Reshaping a nanobody against a Limnohabitans cystatin domain protein

The target is a cystatin domain-containing protein from Limnohabitans sp. Rim8.

Target sequence: MACSPPAPSAPTAPSAPSETSTIQINGPVKTLAGGWTQADSFNEDVQEAARFAVQKQAVLTQSRLIYKDVLSAQTQIIAGLNFQLKVSVTEQDLPRYARVTVWRNLQNQYSLTQWDWTND

Starting nanobody, numbered sequentially rather than by an antibody scheme: QVQLQESGGGLVQPGGSLRLSCAASGDGIIILDVGWYRQAPGHQRELVAVKYAFSGTKYTESVKGRFTISRDNARKMVYLQMNSLKPEDTAVYYCNAQIATREDGEDWIDNYWGQGTQVTVSS

Modelled complex:
């Protein structure tokens, strides 16, 4: 069994020896990725993607955008990580909100692929 | 091929510190949830710490406040800083990671384990 069996494939959330994972000794089988998953807005990867998005948008539009926070986040695994974020910013000292999509490829390079201003 | 390799184990006096490292190898991988487990002789492997990819971090109660899990995505590294070590922390420590790989145009998630690194806290 798992992590030098029996754990085989055996028993499991967070704990014994040799055989296996996803924080479980008898972890799940290999599974297909690709769906959207909720992510914590304070998560460090989410925050990094958000800061990139705001910085990139500020350069692209030549505007003073100051990052404030992430209000919600989802992630998707697709040849890298797709982040779909709701962000709050200050534009010219006024609060604004945007839904943004950031893609981090397999070489950890970021792209801002969508920026939509929103009302919340 | 994905592999995890731990390092940084060794012999340390009670009250001392060690930092474990776990290097993930493989092209085009995405490291998701990561964790550290330990196993003492005659005991089941137990969770020490888990850092969920896009959510929080959990520690087993006996190490809370003393151990810190962290990661470096660019270097594909996972770390466990162990402070205020006690004899009861003596064990083989295993790195665990949920990793996405790309095969035939699709992304797949599976779990991987390292080979383990011995930590000994001598009284």

Every structure is predicted, and every outcome comes from comparing modelled interfaces rather than from measurement.

Q: What happens when the binder's CDR1 takes two substitutions, glycine 28 to arginine and leucine 32 to aspartate?

A: The candidate ranks far worse and is dropped. In the parent sequence, Gly28 grazes target Leu106 and Leu32 rests against target Ile77; now the binder cannot be placed reliably. A charge beside hydrophobic Ile77 is plausibly costly, though either substitution could be responsible.

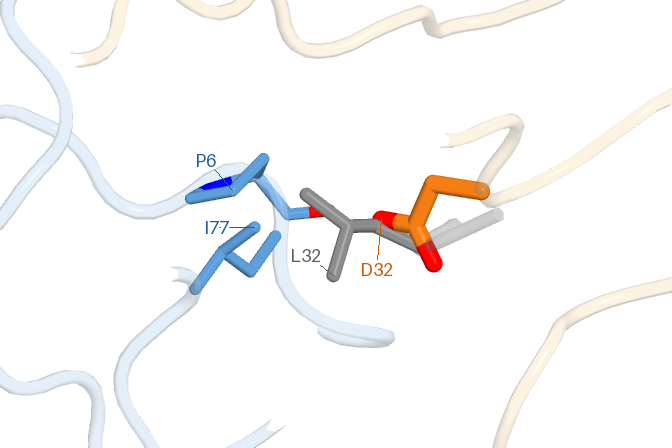
Leucine 32 to aspartate near target Pro6 and Ile77, with the old side chain gray, the new one orange and target residues blue. Dashes in these pictures mark polar contacts in a single prediction; some don't hold up in repeat predictions, and the text doesn't count them.

Q: How does leucine 32 to phenylalanine fare?

A: Predicted affinity falls steeply, so leucine stays. Its contact with target Ile77 gives way to an uncertain complex. Phenylalanine is also hydrophobic, which suggests that size and shape matter here.

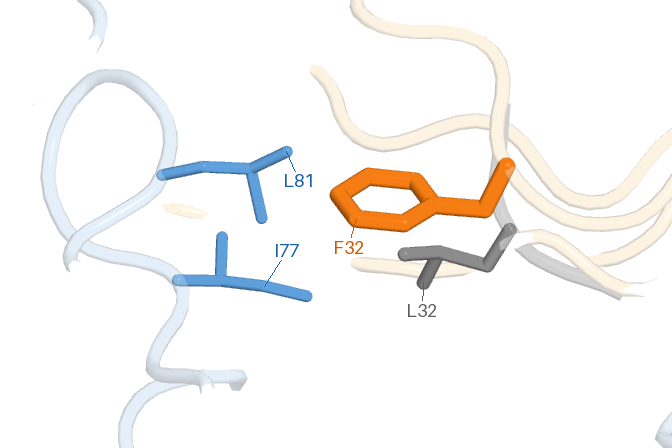
Leucine 32 to phenylalanine, with target Ile77 and Leu81.

Q: What about valine 50 to tryptophan with lysine 58 to glutamate, in CDR2?

A: The ranking is about level, and neither is kept. Position 50 has no consistent target contact before or after, while position 58 goes from none to brushing target Ala16. The binder shifts, but apparently gains little.

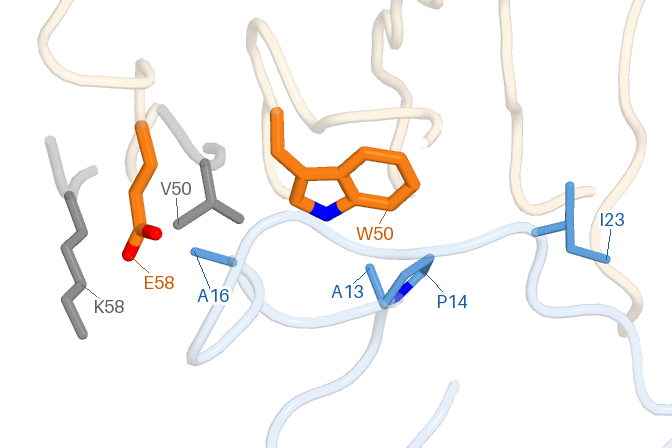
Valine 50 to tryptophan and lysine 58 to glutamate, with target Ala13, Pro14, Ala16 and Ile23.

Q: What follows from aspartate 107 to arginine and asparagine 111 to threonine, in CDR3?

A: The pair is predicted to weaken binding greatly and is discarded. Asp107 hydrogen-bonds to the backbone of target Ala33 and Ala79 and lies against Ile77 and Ile78, whereas Asn111 only skims target Pro28. The candidate has no dependable placement, perhaps because arginine is too long for that snug site.

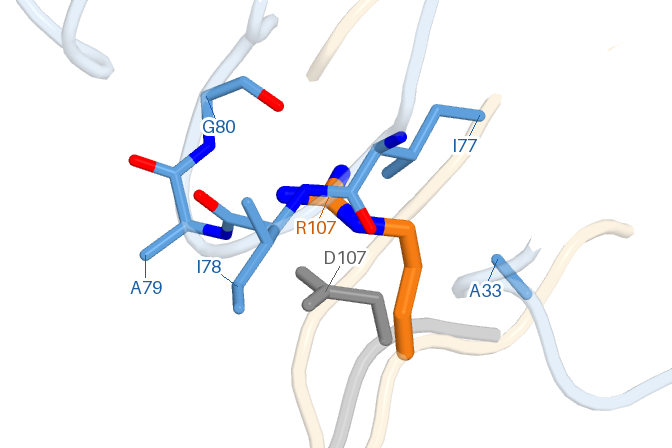
Aspartate 107 to arginine, overlaid on the parent's pose, with target Ala33 and Ile77 to Gly80.

Q: What does serine 55 to histidine do in CDR2?

A: It ranks better and becomes the parent sequence. Serine hardly reaches target Asp40 and Asn43. With the binder repositioned, histidine lies against target Ala39 and Asp40 and hydrogen-bonds to Asp40 and the Gln38 backbone. Its larger polar ring seems to bridge a gap that serine cannot.

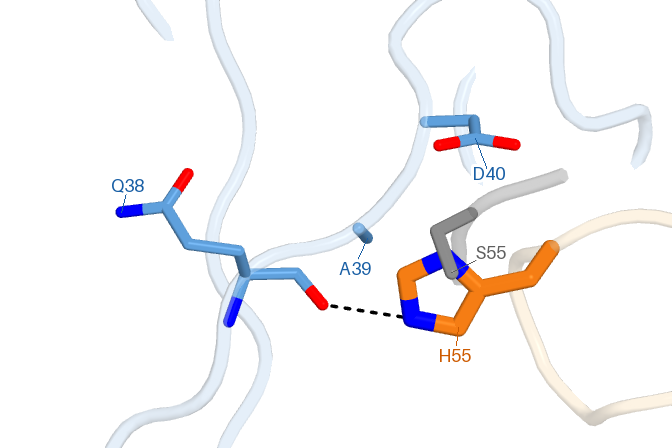
Serine 55 to histidine, with target Gln38, Ala39 and Asp40.

Q: How do phenylalanine 54 to tyrosine and aspartate 107 to leucine fare together?

A: Predicted affinity drops sharply, and both are rejected. Phe54, in CDR2, nestles among target Ala39, Asp45, Thr75, Leu81 and Phe83, but the candidate yields no trustworthy complex. The added hydroxyl may crowd that site, or leucine may miss aspartate's hydrogen bond to target Ala79.

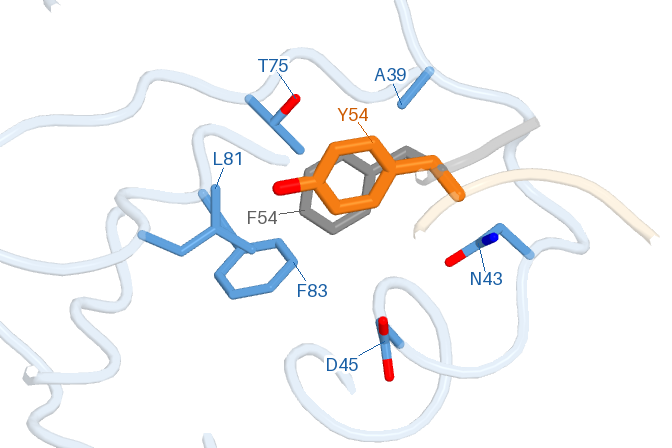
Phenylalanine 54 to tyrosine, with target Ala39, Thr75, Leu81 and Phe83.

Q: What about leucine 32 to isoleucine with arginine 102 to serine?

A: This candidate ranks far worse and is set aside. Leu32 meets target Ile77 and CDR3's Arg102 leans on target Ala79; afterwards the binding arrangement is unresolved. Reshaping one side chain while shortening the other may loosen both contacts.

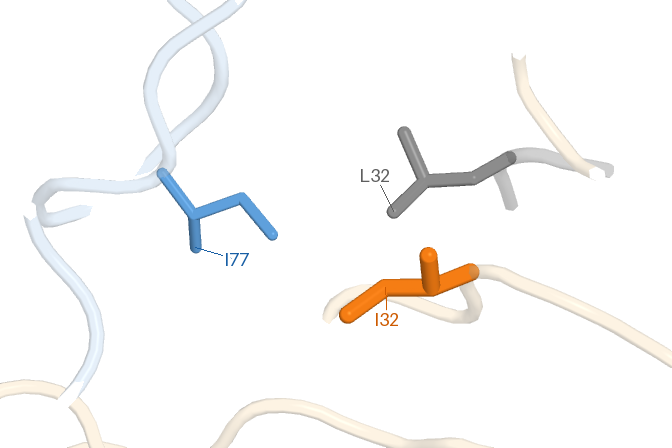
Leucine 32 to isoleucine, with target Ile77.

Q: What is the effect of glycine 56 to leucine, in CDR2?

A: Binding is predicted to weaken greatly, so glycine remains. Gly56 just brushes target Asp40, while leucine presses on Asp40 and Phe42. However, the binder moves: Phe54 loses target Asp45 and Phe83, and His55 loses its bond to target Gln38. The added bulk appears to displace more valuable contacts.

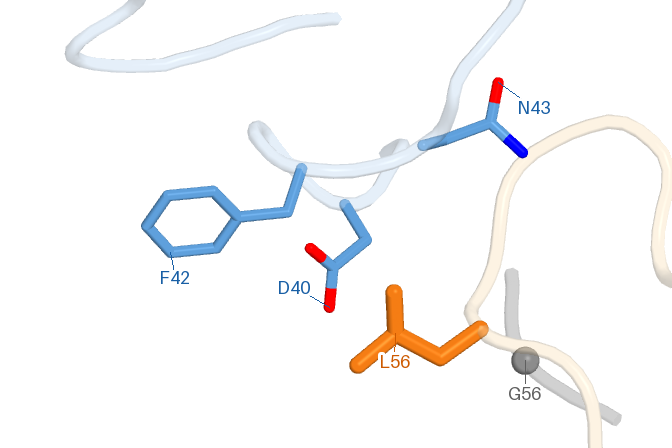
Glycine 56 to leucine, with target Asp40, Phe42 and Asn43.

Q: What happens with glutamate 106 to lysine and tryptophan 108 to glutamate, in CDR3?

A: The pair ranks far worse and is dropped. Glu106 contacts target Leu32, and Trp108 covers target Lys30, Thr31 and Leu32. No convincing complex survives the substitutions. Losing the broad aromatic surface is a likely cause, though the charge reversal may contribute.

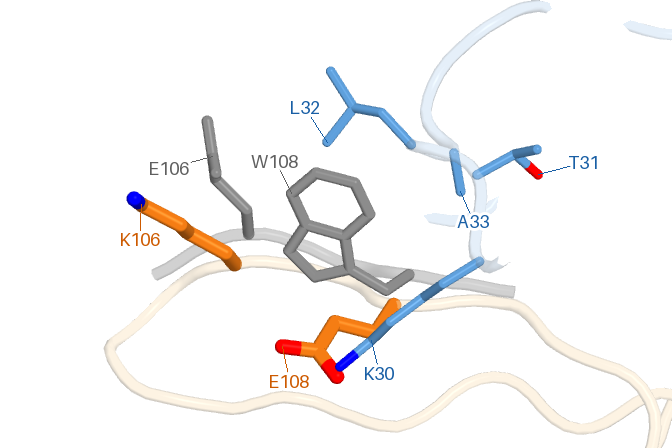
Glutamate 106 to lysine and tryptophan 108 to glutamate, overlaid on the parent's pose, with target Lys30 to Ala33.

Q: How about histidine 55 to asparagine with arginine 102 to tyrosine?

A: Predicted affinity falls, and the parent sequence stands. Tyr102 keeps target Ala79 and adds Leu106, but Asn55 only skims the residues histidine bonded to, and Phe54 loses target Asp45 and Phe83. The losses in CDR2 seem to outweigh the new contact.

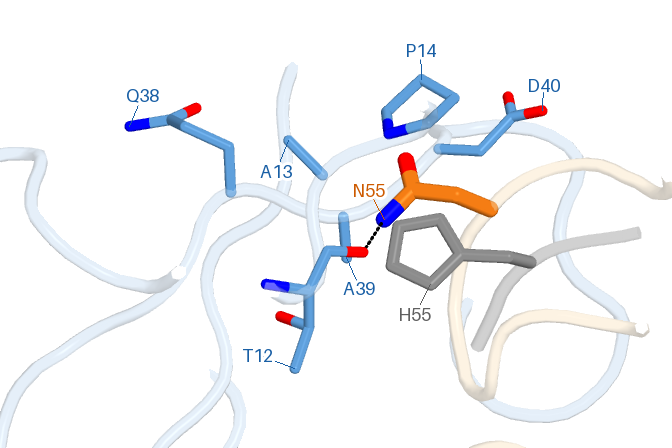
Histidine 55 to asparagine, with target Gln38, Ala39 and Asp40.

Q: What comes of aspartate 107 to threonine and isoleucine 109 to leucine?

A: The candidate ranks far worse and is not kept. Both CDR3 positions retain their backbone hydrogen bonds, to target Ala33 and Thr31 respectively, but Thr107 bonds to target Ile78 instead of Ala79. Both also lose target Ile77, as does binder Ala100, so backbone pairing alone appears insufficient.

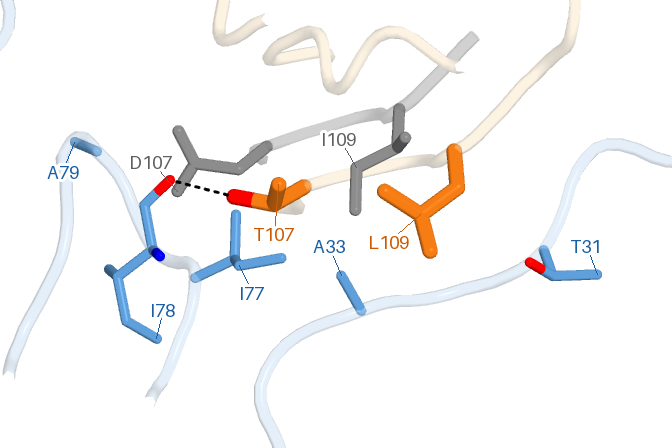
Aspartate 107 to threonine and isoleucine 109 to leucine, with target Thr31, Ala33 and Ile77 to Ala79.

Q: What does aspartate 110 to proline do?

A: Predicted affinity plunges, so aspartate stays. Asp110 sits against target Lys30, whereas the proline candidate finds no clear placement. Proline removes a complementary charge and may distort the backbone next to binder residue 109, which pairs with target Thr31.

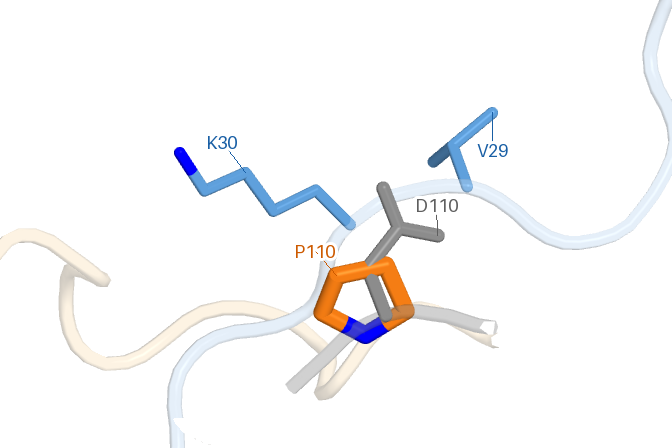
Aspartate 110 to proline, overlaid on the parent's pose, with target Val29 and Lys30.

Q: How does phenylalanine 54 to histidine fare?

A: It ranks far worse and is rejected. Phenylalanine's packing against target Leu81 and Phe83 is replaced by an unreliable complex. A smaller, polar ring probably suits these hydrophobic neighbours poorly.

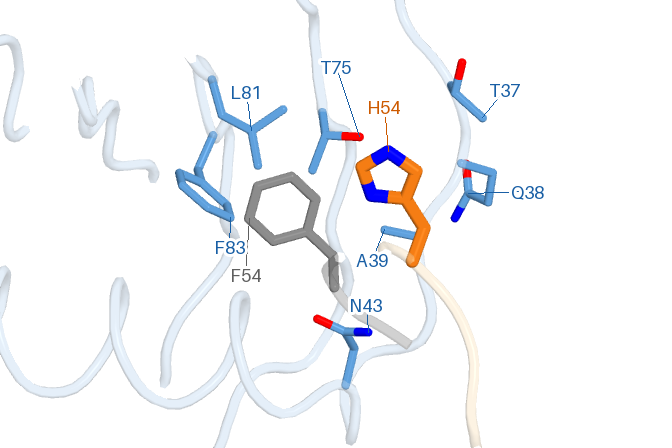
Phenylalanine 54 to histidine, with target Ala39, Thr75, Leu81 and Phe83.

Q: And leucine 32 to tyrosine?

A: The substitution is predicted to weaken binding severely and is discarded. Where leucine meets target Ile77, tyrosine leaves the docking uncertain. As with phenylalanine, the ring may be too bulky.

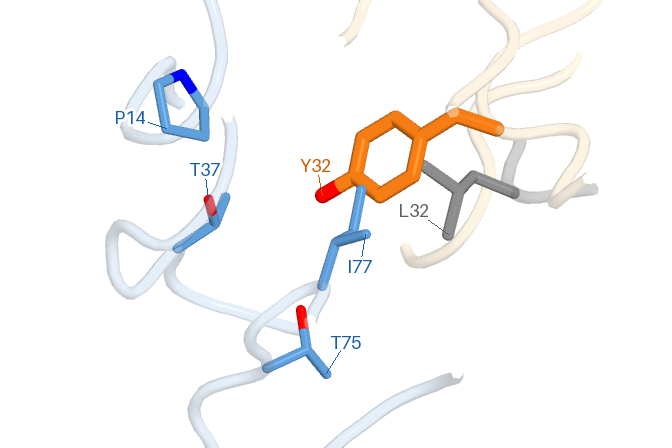
Leucine 32 to tyrosine, with target Pro14, Thr37, Thr75 and Ile77.

Q: What about isoleucine 30 to valine with histidine 55 to tyrosine?

A: Together they rank far worse, and neither carries forward. Ile30, in CDR1, touches target Gly80, Leu81 and Leu106, and His55 bonds to target Gln38 and Asp40. The candidate has no credible bound position. Valine may fall short or tyrosine may disrupt those bonds; the effects cannot be separated.

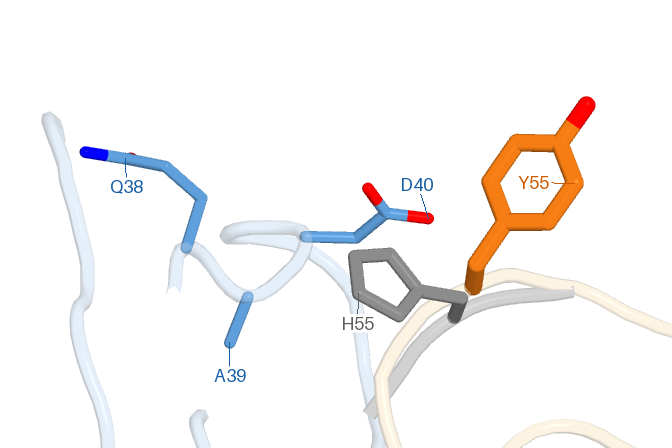
Histidine 55 to tyrosine, overlaid on the parent's pose, with target Gln38, Ala39 and Asp40.

Q: What does leucine 32 to isoleucine do alone?

A: It ranks worse, so leucine is retained. Both isomers touch target Ile77, and the contacts do not explain the difference. The decline is milder than when arginine 102 to serine accompanies it, suggesting that serine adds its own cost.

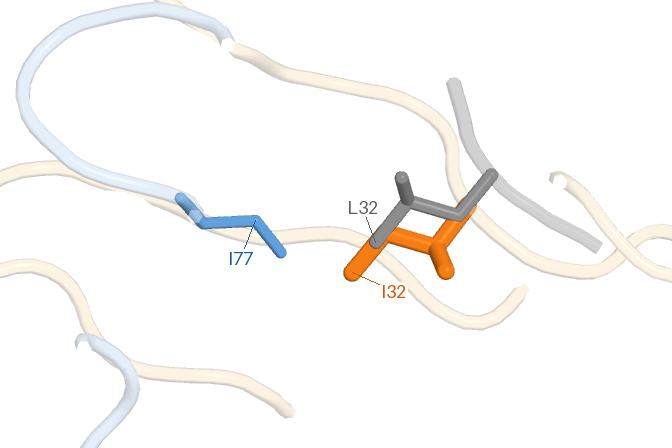
Leucine 32 to isoleucine alone, with target Ile77.

Q: What follows from isoleucine 31 to leucine and isoleucine 109 to valine?

A: Predicted affinity rises, and both enter the parent sequence. Position 31, in CDR1, has no lasting target contact either way. Val109 keeps the backbone bond to target Thr31 but gives up isoleucine's contacts with Ala33 and Ile77, and the binder shifts. These contacts do not explain the gain, and neither substitution can take sole credit.

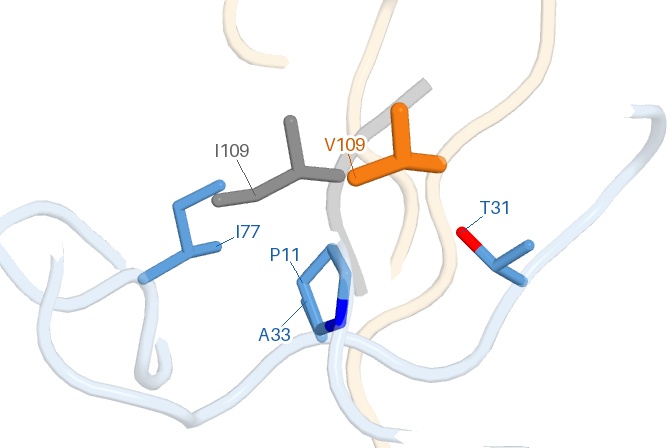
Isoleucine 109 to valine, with target Pro11, Thr31, Ala33 and Ile77.

Q: How does glutamate 106 to aspartate fare?

A: The candidate ranks worse, so glutamate stays. Both residues rest on target Leu32 and carry the same charge. Shorter reach may matter, although the contacts show no clear cause.

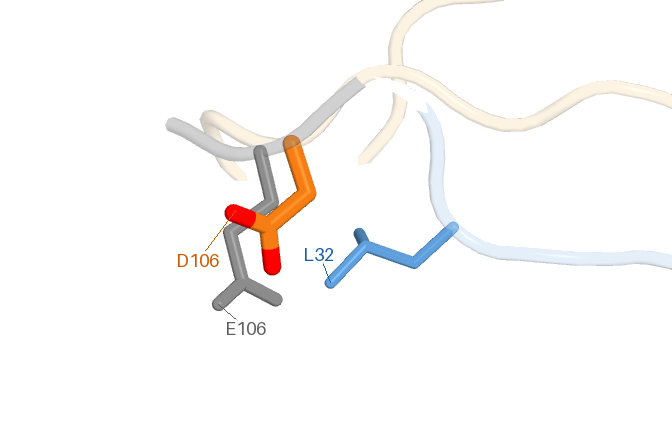
Glutamate 106 to aspartate, with target Leu32.

The best design combines isoleucine 31 to leucine, serine 55 to histidine and isoleucine 109 to valine. It ranks far better than the start, and its interface is predicted with moderate confidence.

Final sequence: QVQLQESGGGLVQPGGSLRLSCAASGDGIILLDVGWYRQAPGHQRELVAVKYAFHGTKYTESVKGRFTISRDNARKMVYLQMNSLKPEDTAVYYCNAQIATREDGEDWVDNYWGQGTQVTVSS

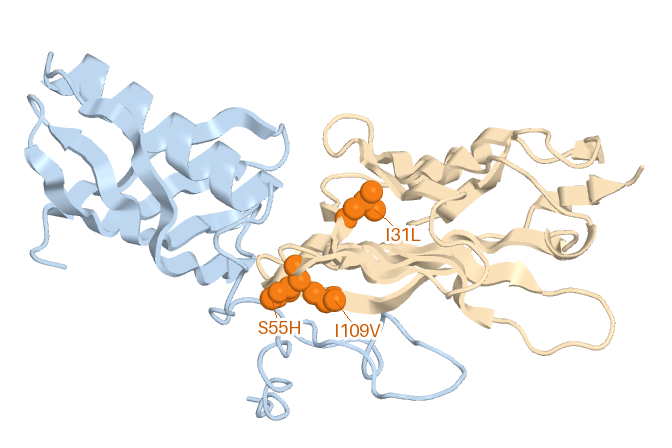
The final complex, with the target pale blue, the binder pale orange and substituted side chains as orange spheres.

Against this target, the predictions favor closely fitted hydrophobic side chains: Leu32 against target Ile77, Phe54 against target Leu81 and Phe83, and possibly Ile30 beside target Leu106. At binder position 55 they favor histidine, which hydrogen-bonds to target Gln38 and Asp40, with a small glycine next door.

In CDR3, they favor backbone pairing with target Thr31 and Ala33, flanked by the binder's acidic Glu106 and Asp110. Paired substitutions, which give weaker evidence, also support Arg102, Asp107, an aromatic Trp108, and Val109 together with CDR1's Leu31. The predictions argue against aromatic rings or isoleucine at 32, a polar ring at 54, bulk at 56 and proline at 110.